# Engineering an antibody Fv against ubiquitin-like protein 5

The starting design is an antibody Fv whose heavy-chain loops rest against loops and a short helix of ubiquitin-like protein 5. All structures and outcomes here are computed, not measured in an assay.

Target sequence: MIEIVCNDRLGKKVRVKCNPDDTIKDLKKLIAAQTGTKWNKLVLKKWYTIFKNHVQLQDYEIHDGMNLELYYQ

Starting design: VH: EVQLVQSGAEVKKPGSSVKVSCKASGGIFKRYIISWVRQAPGQGLEWMGGIVAIDGTTNYAQKFQGRVTITADESTSTAYMELSSLRSEDTAVYYCARFAGFNDYYFASWGQGTLVTVSS VL: NFMLTQPHSVSESPGKTVTISCTRSSGNIGYYSVYWYQQRPGSAPTTVIYRYNKRPSGVPDRFSGSIDSSSNSASLTISGLKTEDEADYYCQSHDVSAFGLVFGGGTKLTVL

The predicted pose of the binder on its target:
Amino acid sequence: MIEIVCNDRLGKKVRVKCNPDDTIKDLKKLIAAQTGTKWNKLVLKKWYTIFKNHVQLQDYEIHDGMNLELYYQ
Amino acid sequence: EVQLVQSGAEVKKPGSSVKVSCKASGGIFKRYIISWVRQAPGQGLEWMGGIVAIDGTTNYAQKFQGRVTITADESTSTAYMELSSLRSEDTAVYYCARFAGFNDYYFASWGQGTLVTVSS
Amino acid sequence: NFMLTQPHSVSESPGKTVTISCTRSSGNIGYYSVYWYQQRPGSAPTTVIYRYNKRPSGVPDRFSGSIDSSSNSASLTISGLKTEDEADYYCQSHDVSAFGLVFGGGTKLTVL
């Protein structure tokens, strides 16, 4: 169980508890549940990496306390 | 410890293409971000582009967009850089380099370099 | 697009301190990480500073990095200069909106 902090362009932080073997799609669904948005409208990135839906969090080395950038399509 | 071993030197004619390989060992290749950096004789370092091995995402410097293709083959743990429409100013040492990780934003591993000479 | 500008060369005596500057042409240097590489003749580069001021394992603490937001620049400082520090030094940064990496032009350090 890890906690991820997602920061949107308006400075709002969304804190999400998840598992390292969850996919990016799984994480987007958790964010969507908290924010009332559609998961498939979300883009998660860090630096120049735009995270793909099918990839597990651990394969992007996403770890506890990490800050991710959150964008809406 | 991650090691990057590149293919050997090449001599090419103008207008042709070159494909340089970069074989990785000592880690989880699918988690690598591999960049290609070149250095003309007596000149500085120039980033060409890179690839995220796990998902195939590529990013190219604008100068090379349309001439460079970067690929990765997870089954052989090898990244490739292909540069087309070669000119004499493409003569350089071509390095592959790996980010330390998605959260460690420096090139922790460098290949030995591959000299590509473009001459008629 | 942006550029990173470094002095072409610097020199200093053993035991002294040298500072190599790296000025970013556009975009706030404080928003993007800055990295420093050392390249000895005939060798691939090695990282000496990452994330402005951090050292990889094995890099001596006489290597330090800093930024100055007012001049939009980063600096590599090498104290207690040794002859083995004679090399080319490159800064590097990125621009998330341009989605690319840029190296500075490089600085030749001579230790006399």

Binder residues carry H: (heavy) or L: (light) and are numbered sequentially along each chain; unprefixed residues are the target's. H:Lys30 and H:Arg31 form salt bridges with Asp59, while H:Ile54, H:Asp55 and H:Phe102 gather around Tyr60. Each variant is compared with the parent sequence, the best design so far.

## 1. H:Asp55→Asn

H:Asp55, in CDR-H2, lies against Lys52 and hydrogen-bonds to Tyr60. Introducing asparagine is predicted to impair binding severely. The variant cannot be placed reliably on the target, so a role for the lost negative charge near Lys52 is only a guess.

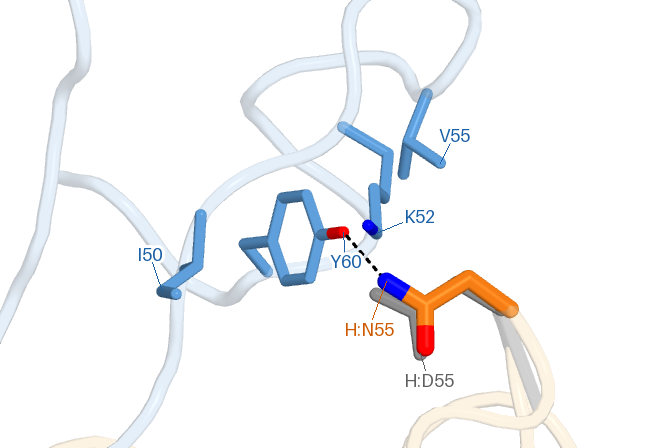
H:Asp55→Asn near Lys52 and Tyr60, with the old side chain gray, the new one orange and target residues blue. These views use one predicted model apiece and draw its polar contacts as dashes; some don't hold up in repeat predictions, and the text doesn't count them.

## 2. L:Val96→Tyr

L:Val96, in CDR-L3, makes no consistent target contact. In predicted binding, this variant roughly matches the parent sequence and is not kept. The tyrosine reaches Trp47, but that contact alone appears to add little.

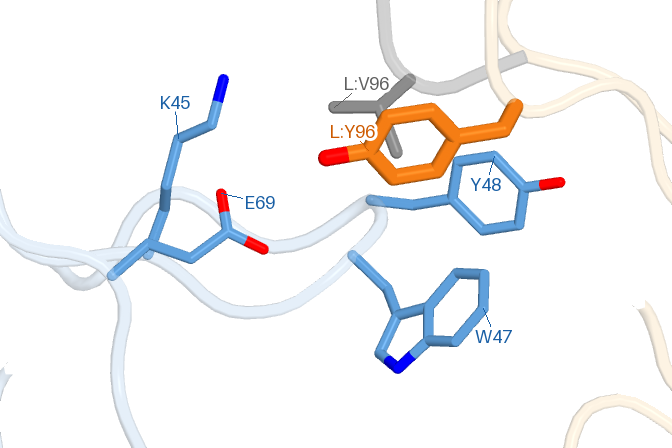
L:Val96→Tyr near Trp47, Tyr48 and Glu69.

## 3. L:His94→Leu + L:Phe99→Pro

These CDR-L3 residues only graze Trp47 and Tyr48, respectively. Modelled binding improves, and both substitutions are carried forward.

Leucine now rests on Trp47 and proline on Tyr48. Elsewhere, H:Arg31 gains contact with Gln58 and Glu61, while H:Thr57 loses its hydrogen bond to Lys52. Compact nonpolar side chains may fit the aromatic rings better, though neither substitution can be credited alone.

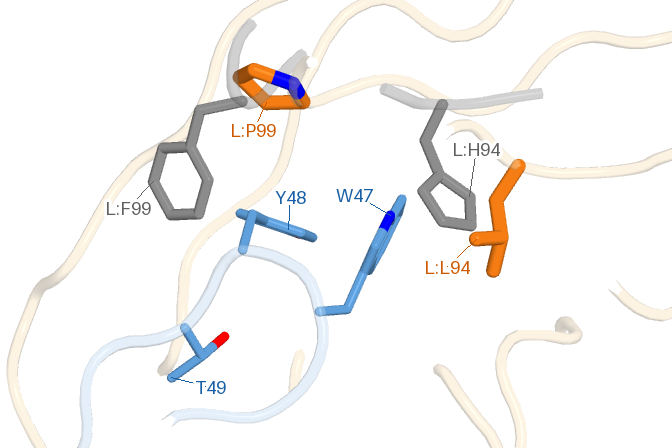
L:His94→Leu + L:Phe99→Pro beside Trp47, Tyr48 and Thr49.

## 4. H:Asp55→Trp

H:Asp55 now contacts both Lys52 and Tyr60, still hydrogen-bonding to the latter. The predicted effect of tryptophan is a large reduction in binding, so aspartate stays. No dependable model of the complex emerges; the bulky indole may crowd this site.

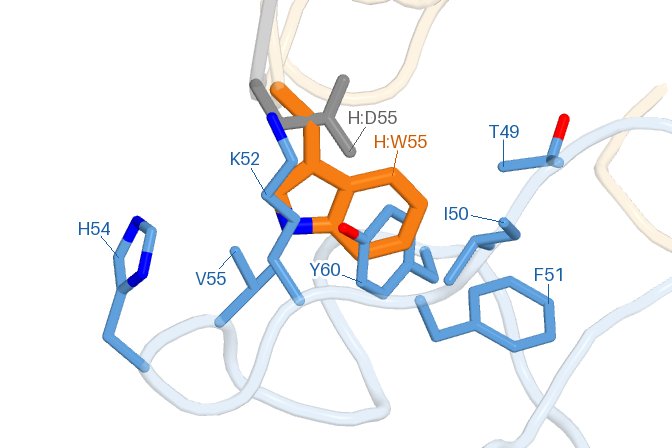
H:Asp55→Trp overlaid on the parent's pose, near Lys52, Val55 and Tyr60.

## 5. L:Val96→Tyr

In the revised CDR-L3, L:Val96 brushes Trp47. With tyrosine, the Fv is expected to bind more tightly, and this variant becomes the parent sequence.

The ring lies against Trp47 and the residue now hydrogen-bonds to Glu69, a bond absent in variant 2. The neighboring substitutions probably position it differently, showing how the value of a side chain can depend on its loop.

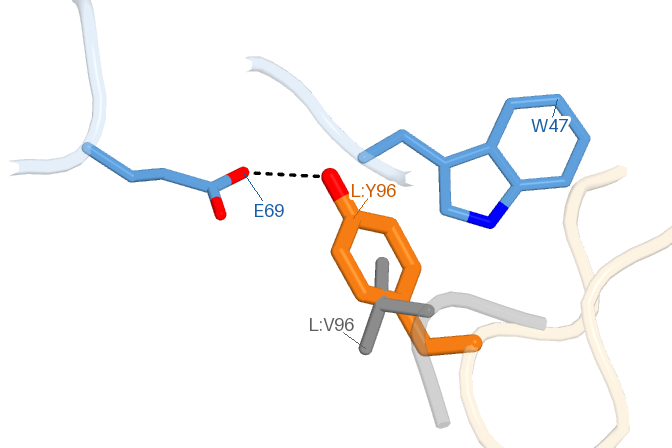
L:Val96→Tyr with Trp47 and Glu69.

## 6. H:Tyr105→Leu + L:Pro99→Ala

H:Tyr105, in CDR-H3, contacts Trp47, and L:Pro99 contacts Trp47 and Tyr48. Together these substitutions have little effect on predicted binding and are not adopted. Leucine still meets Trp47 and alanine still meets Tyr48, suggesting that smaller nonpolar groups can supply much of this packing.

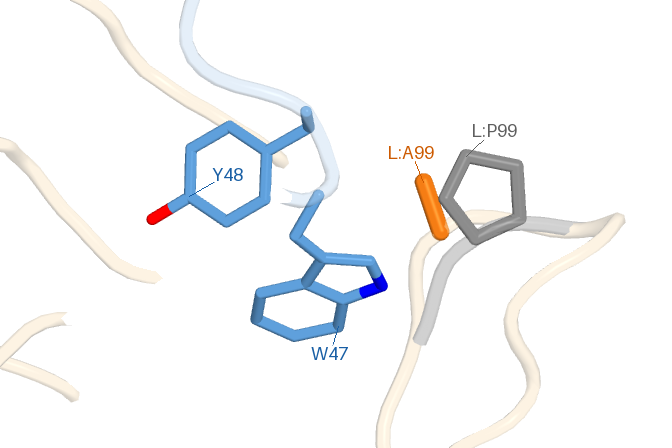
L:Pro99→Ala beside Trp47 and Tyr48.

## 7. H:Asn103→Asp

H:Asn103, in CDR-H3, rests against Met66. The variant outperforms the parent sequence in computed binding and replaces it.

Aspartate keeps the Met66 contact and adds packing and a hydrogen bond with His63. Since the shape scarcely changes, the likely advantage is the carboxylate, a good hydrogen-bond acceptor whose charge also complements nearby Lys46.

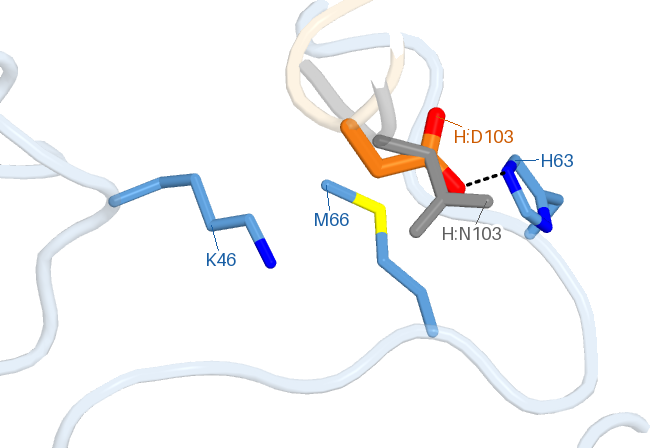
H:Asn103→Asp among Lys46, His63 and Met66.

## 8. H:Asp55→Ser + H:Phe102→His

H:Asp55 hydrogen-bonds with Lys52 and Tyr60, while H:Phe102, in CDR-H3, nestles against Thr49, Phe51 and Tyr60. Predicted binding deteriorates, and the parent sequence stands.

Serine scarcely reaches Lys52 or Tyr60, and histidine contacts Tyr60 and Glu61 but leaves Thr49 and Phe51. Either the lost hydrogen bonds or the reduced nonpolar packing could be responsible.

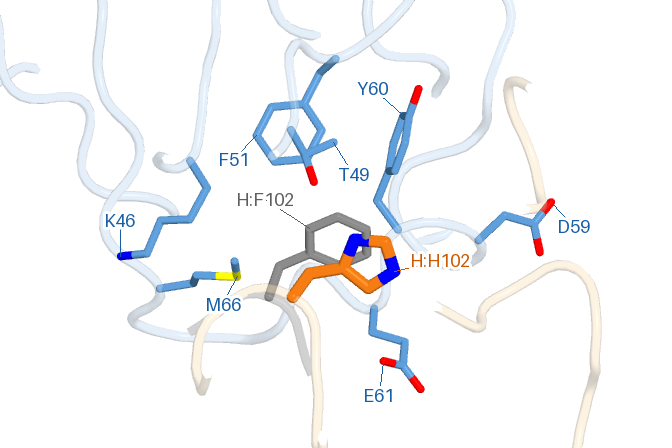
H:Phe102→His near Thr49, Phe51, Tyr60 and Glu61.

## 9. H:Arg31→Lys

H:Arg31, in CDR-H1, forms a salt bridge with Asp59, hydrogen-bonds to the Gln58 backbone and contacts Glu61. The computed effect of lysine is a large reduction in binding, so arginine remains.

Lysine retains only the Glu61 contact. Positive charge alone seems insufficient: arginine's broad guanidinium group can probably span partners that lysine's amine cannot.

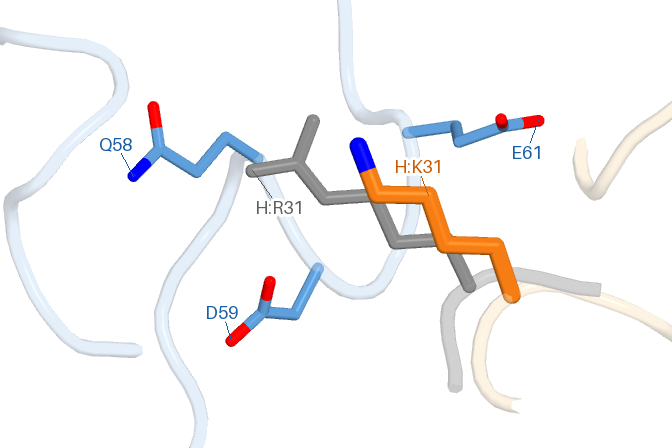
H:Arg31→Lys beside Gln58, Asp59 and Glu61.

## 10. H:Asp103→Asn + L:Gly100→Ile

H:Asp103 engages His63 and Met66, whereas L:Gly100, in CDR-L3, only skims Trp47. With this pair, the Fv is expected to bind less tightly, and neither is kept.

Asparagine gives up His63 for a hydrogen bond to Lys46, and isoleucine still only skims Trp47. Reversing variant 7 plausibly explains the decline, although isoleucine may contribute.

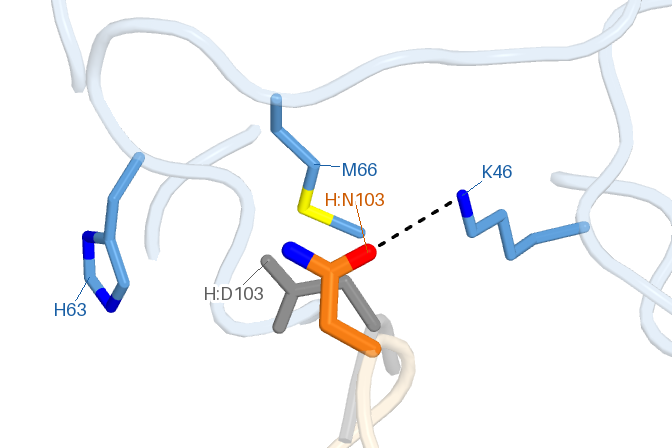
H:Asp103→Asn among Lys46, His63 and Met66.

## 11. H:Arg31→Gly + H:Phe102→Leu

H:Arg31 holds Gln58, Asp59 and Glu61, and H:Phe102 meets Thr49, Phe51 and Tyr60. Introduced together, these substitutions greatly impair predicted binding and are discarded.

Glycine forfeits the salt bridge and hydrogen bond, while leucine still finds packing on Phe51, Tyr60 and Met66. Given variant 9, the missing arginine is the likelier cause.

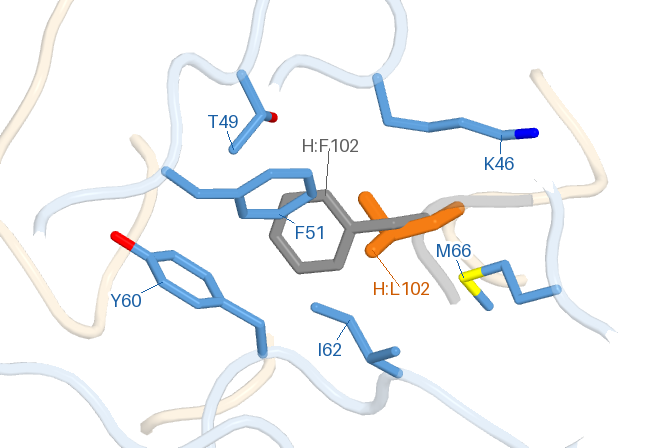
H:Phe102→Leu near Phe51, Tyr60 and Met66.

## 12. H:Lys30→Arg + H:Asp55→Asn + H:Phe102→Leu + L:Leu94→His

H:Lys30, in CDR-H1, pairs with Asp59; H:Asp55 and H:Phe102 both contact Tyr60; and L:Leu94 lies against Trp47. In modelled binding, this set falls far below the parent sequence and is dropped.

The new residues keep those contacts, although H:Asp103 loses packing on His63 and L:Tyr96 leaves Trp47. The contacts do not clearly explain so large a decline. H:Asp55→Asn is a suspect, being unfavorable alone in variant 1.

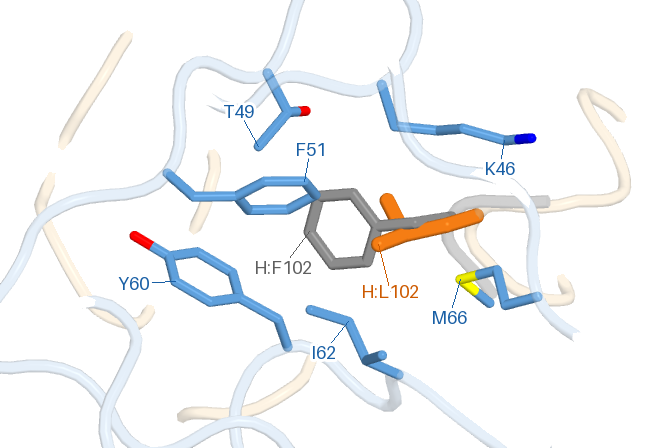
H:Phe102→Leu with Thr49, Phe51, Tyr60 and Met66.

## 13. H:Arg31→Gln

H:Arg31 bonds to Gln58 and Asp59 and lies against Glu61. Predicted binding deteriorates sharply with glutamine, and arginine is again retained.

Like lysine, glutamine contacts only Glu61, and CDR-H2 loses some packing on Val55 and Tyr60. Arginine may therefore help seat the neighboring loop as well.

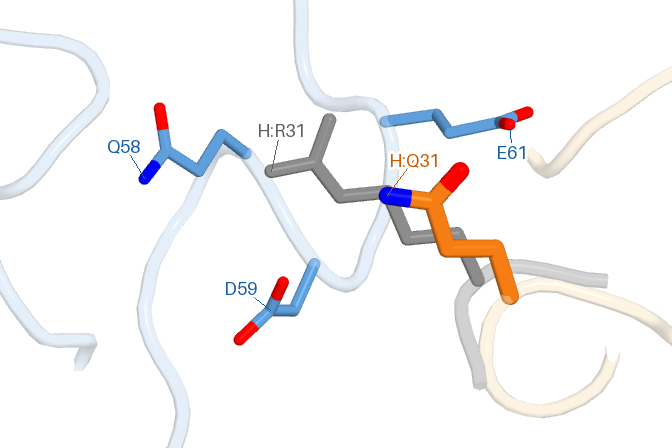
H:Arg31→Gln beside Gln58, Asp59 and Glu61.

## 14. H:Asp55→Ser + H:Thr57→Gln + H:Gly101→Ser + H:Phe102→His

In CDR-H2, H:Asp55 engages Lys52 and Tyr60, and H:Thr57 grazes Tyr48. In CDR-H3, H:Gly101 has no regular partner, and H:Phe102 contacts Thr49, Phe51 and Tyr60. The predicted effect on binding is an improvement, and the whole set is carried forward.

Glutamine hydrogen-bonds to the backbone of Tyr48 and Ile50. Histidine meets Tyr60 and Glu61, making a backbone hydrogen bond with the latter. H:Ser55 rests on Lys52, and H:Ser101 just brushes Glu61.

This variant differs from variant 8 only by H:Gln57 and H:Ser101, so one or both turn a loss into a gain. Glutamine's longer reach to the target backbone is the more plausible explanation, but it is not tested alone.

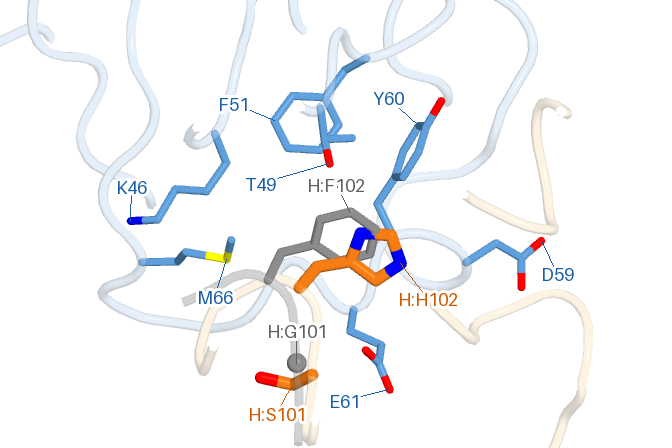
H:Phe102→His + H:Gly101→Ser near Asp59, Tyr60 and Glu61.

## 15. H:Arg31→Lys + H:Val52→Phe + H:Gln57→Val + H:Asp103→Thr

H:Arg31 pairs with Asp59, H:Val52 in CDR-H2 contacts Thr49, and H:Gln57 bonds to the target backbone. H:Asp103 now forms a salt bridge with Lys46 besides engaging His63 and Met66. With this set, the Fv is expected to bind far less tightly, and the parent sequence stands.

No reliable placement is found, so new contacts cannot be assigned. The set repeats the unfavorable lysine of variant 9 and removes other polar groups, which probably compounds the loss.

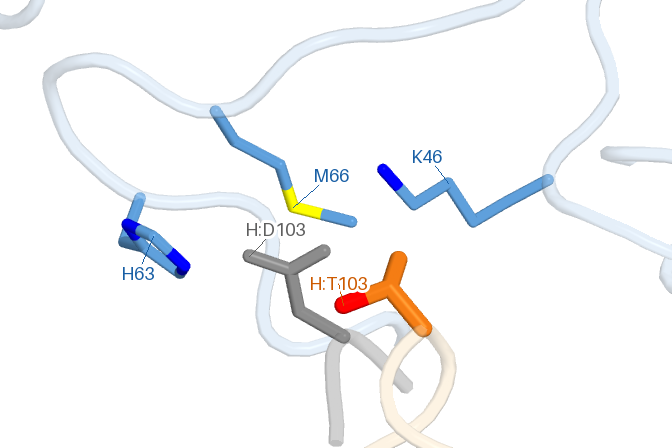
H:Asp103→Thr overlaid on the parent's pose, near Lys46, His63 and Met66.

## The final design

Variant 14 is the best overall, with a confidently modelled interface and far better predicted binding than the start. It carries H:Asp55→Ser + H:Thr57→Gln + H:Gly101→Ser + H:Phe102→His + H:Asn103→Asp + L:His94→Leu + L:Val96→Tyr + L:Phe99→Pro.

Final sequence: VH: EVQLVQSGAEVKKPGSSVKVSCKASGGIFKRYIISWVRQAPGQGLEWMGGIVAISGQTNYAQKFQGRVTITADESTSTAYMELSSLRSEDTAVYYCARFASHDDYYFASWGQGTLVTVSS VL: NFMLTQPHSVSESPGKTVTISCTRSSGNIGYYSVYWYQQRPGSAPTTVIYRYNKRPSGVPDRFSGSIDSSSNSASLTISGLKTEDEADYYCQSLDYSAPGLVFGGGTKLTVL

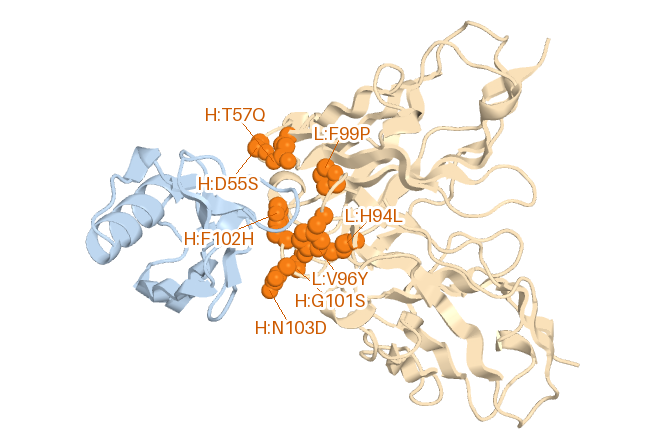
The final complex, with the target pale blue, the binder pale orange and side chains that differ from the start as orange spheres.

## What this target wants from a binder

At the acidic patch of Asp59 and Glu61, the predictions favor arginine specifically at H:31, with H:Lys30 alongside. They prefer aspartate to asparagine at H:103, facing Lys46 and His63. Around Trp47 and Tyr48 they favor nonpolar packing from L:Leu94 and L:Pro99 and, once those are present, tyrosine at L:96. H:Ile54 and H:His102 cover Tyr60, while H:Gln57 supplies a long polar side chain that reaches the backbone of Tyr48 and Ile50.

The predictions argue against replacing H:Arg31, even with lysine, and against asparagine or tryptophan at H:55. The pairing of H:Ser55 and H:His102 is favored only in the company of H:Gln57 and H:Ser101, so these are best transferred as a set.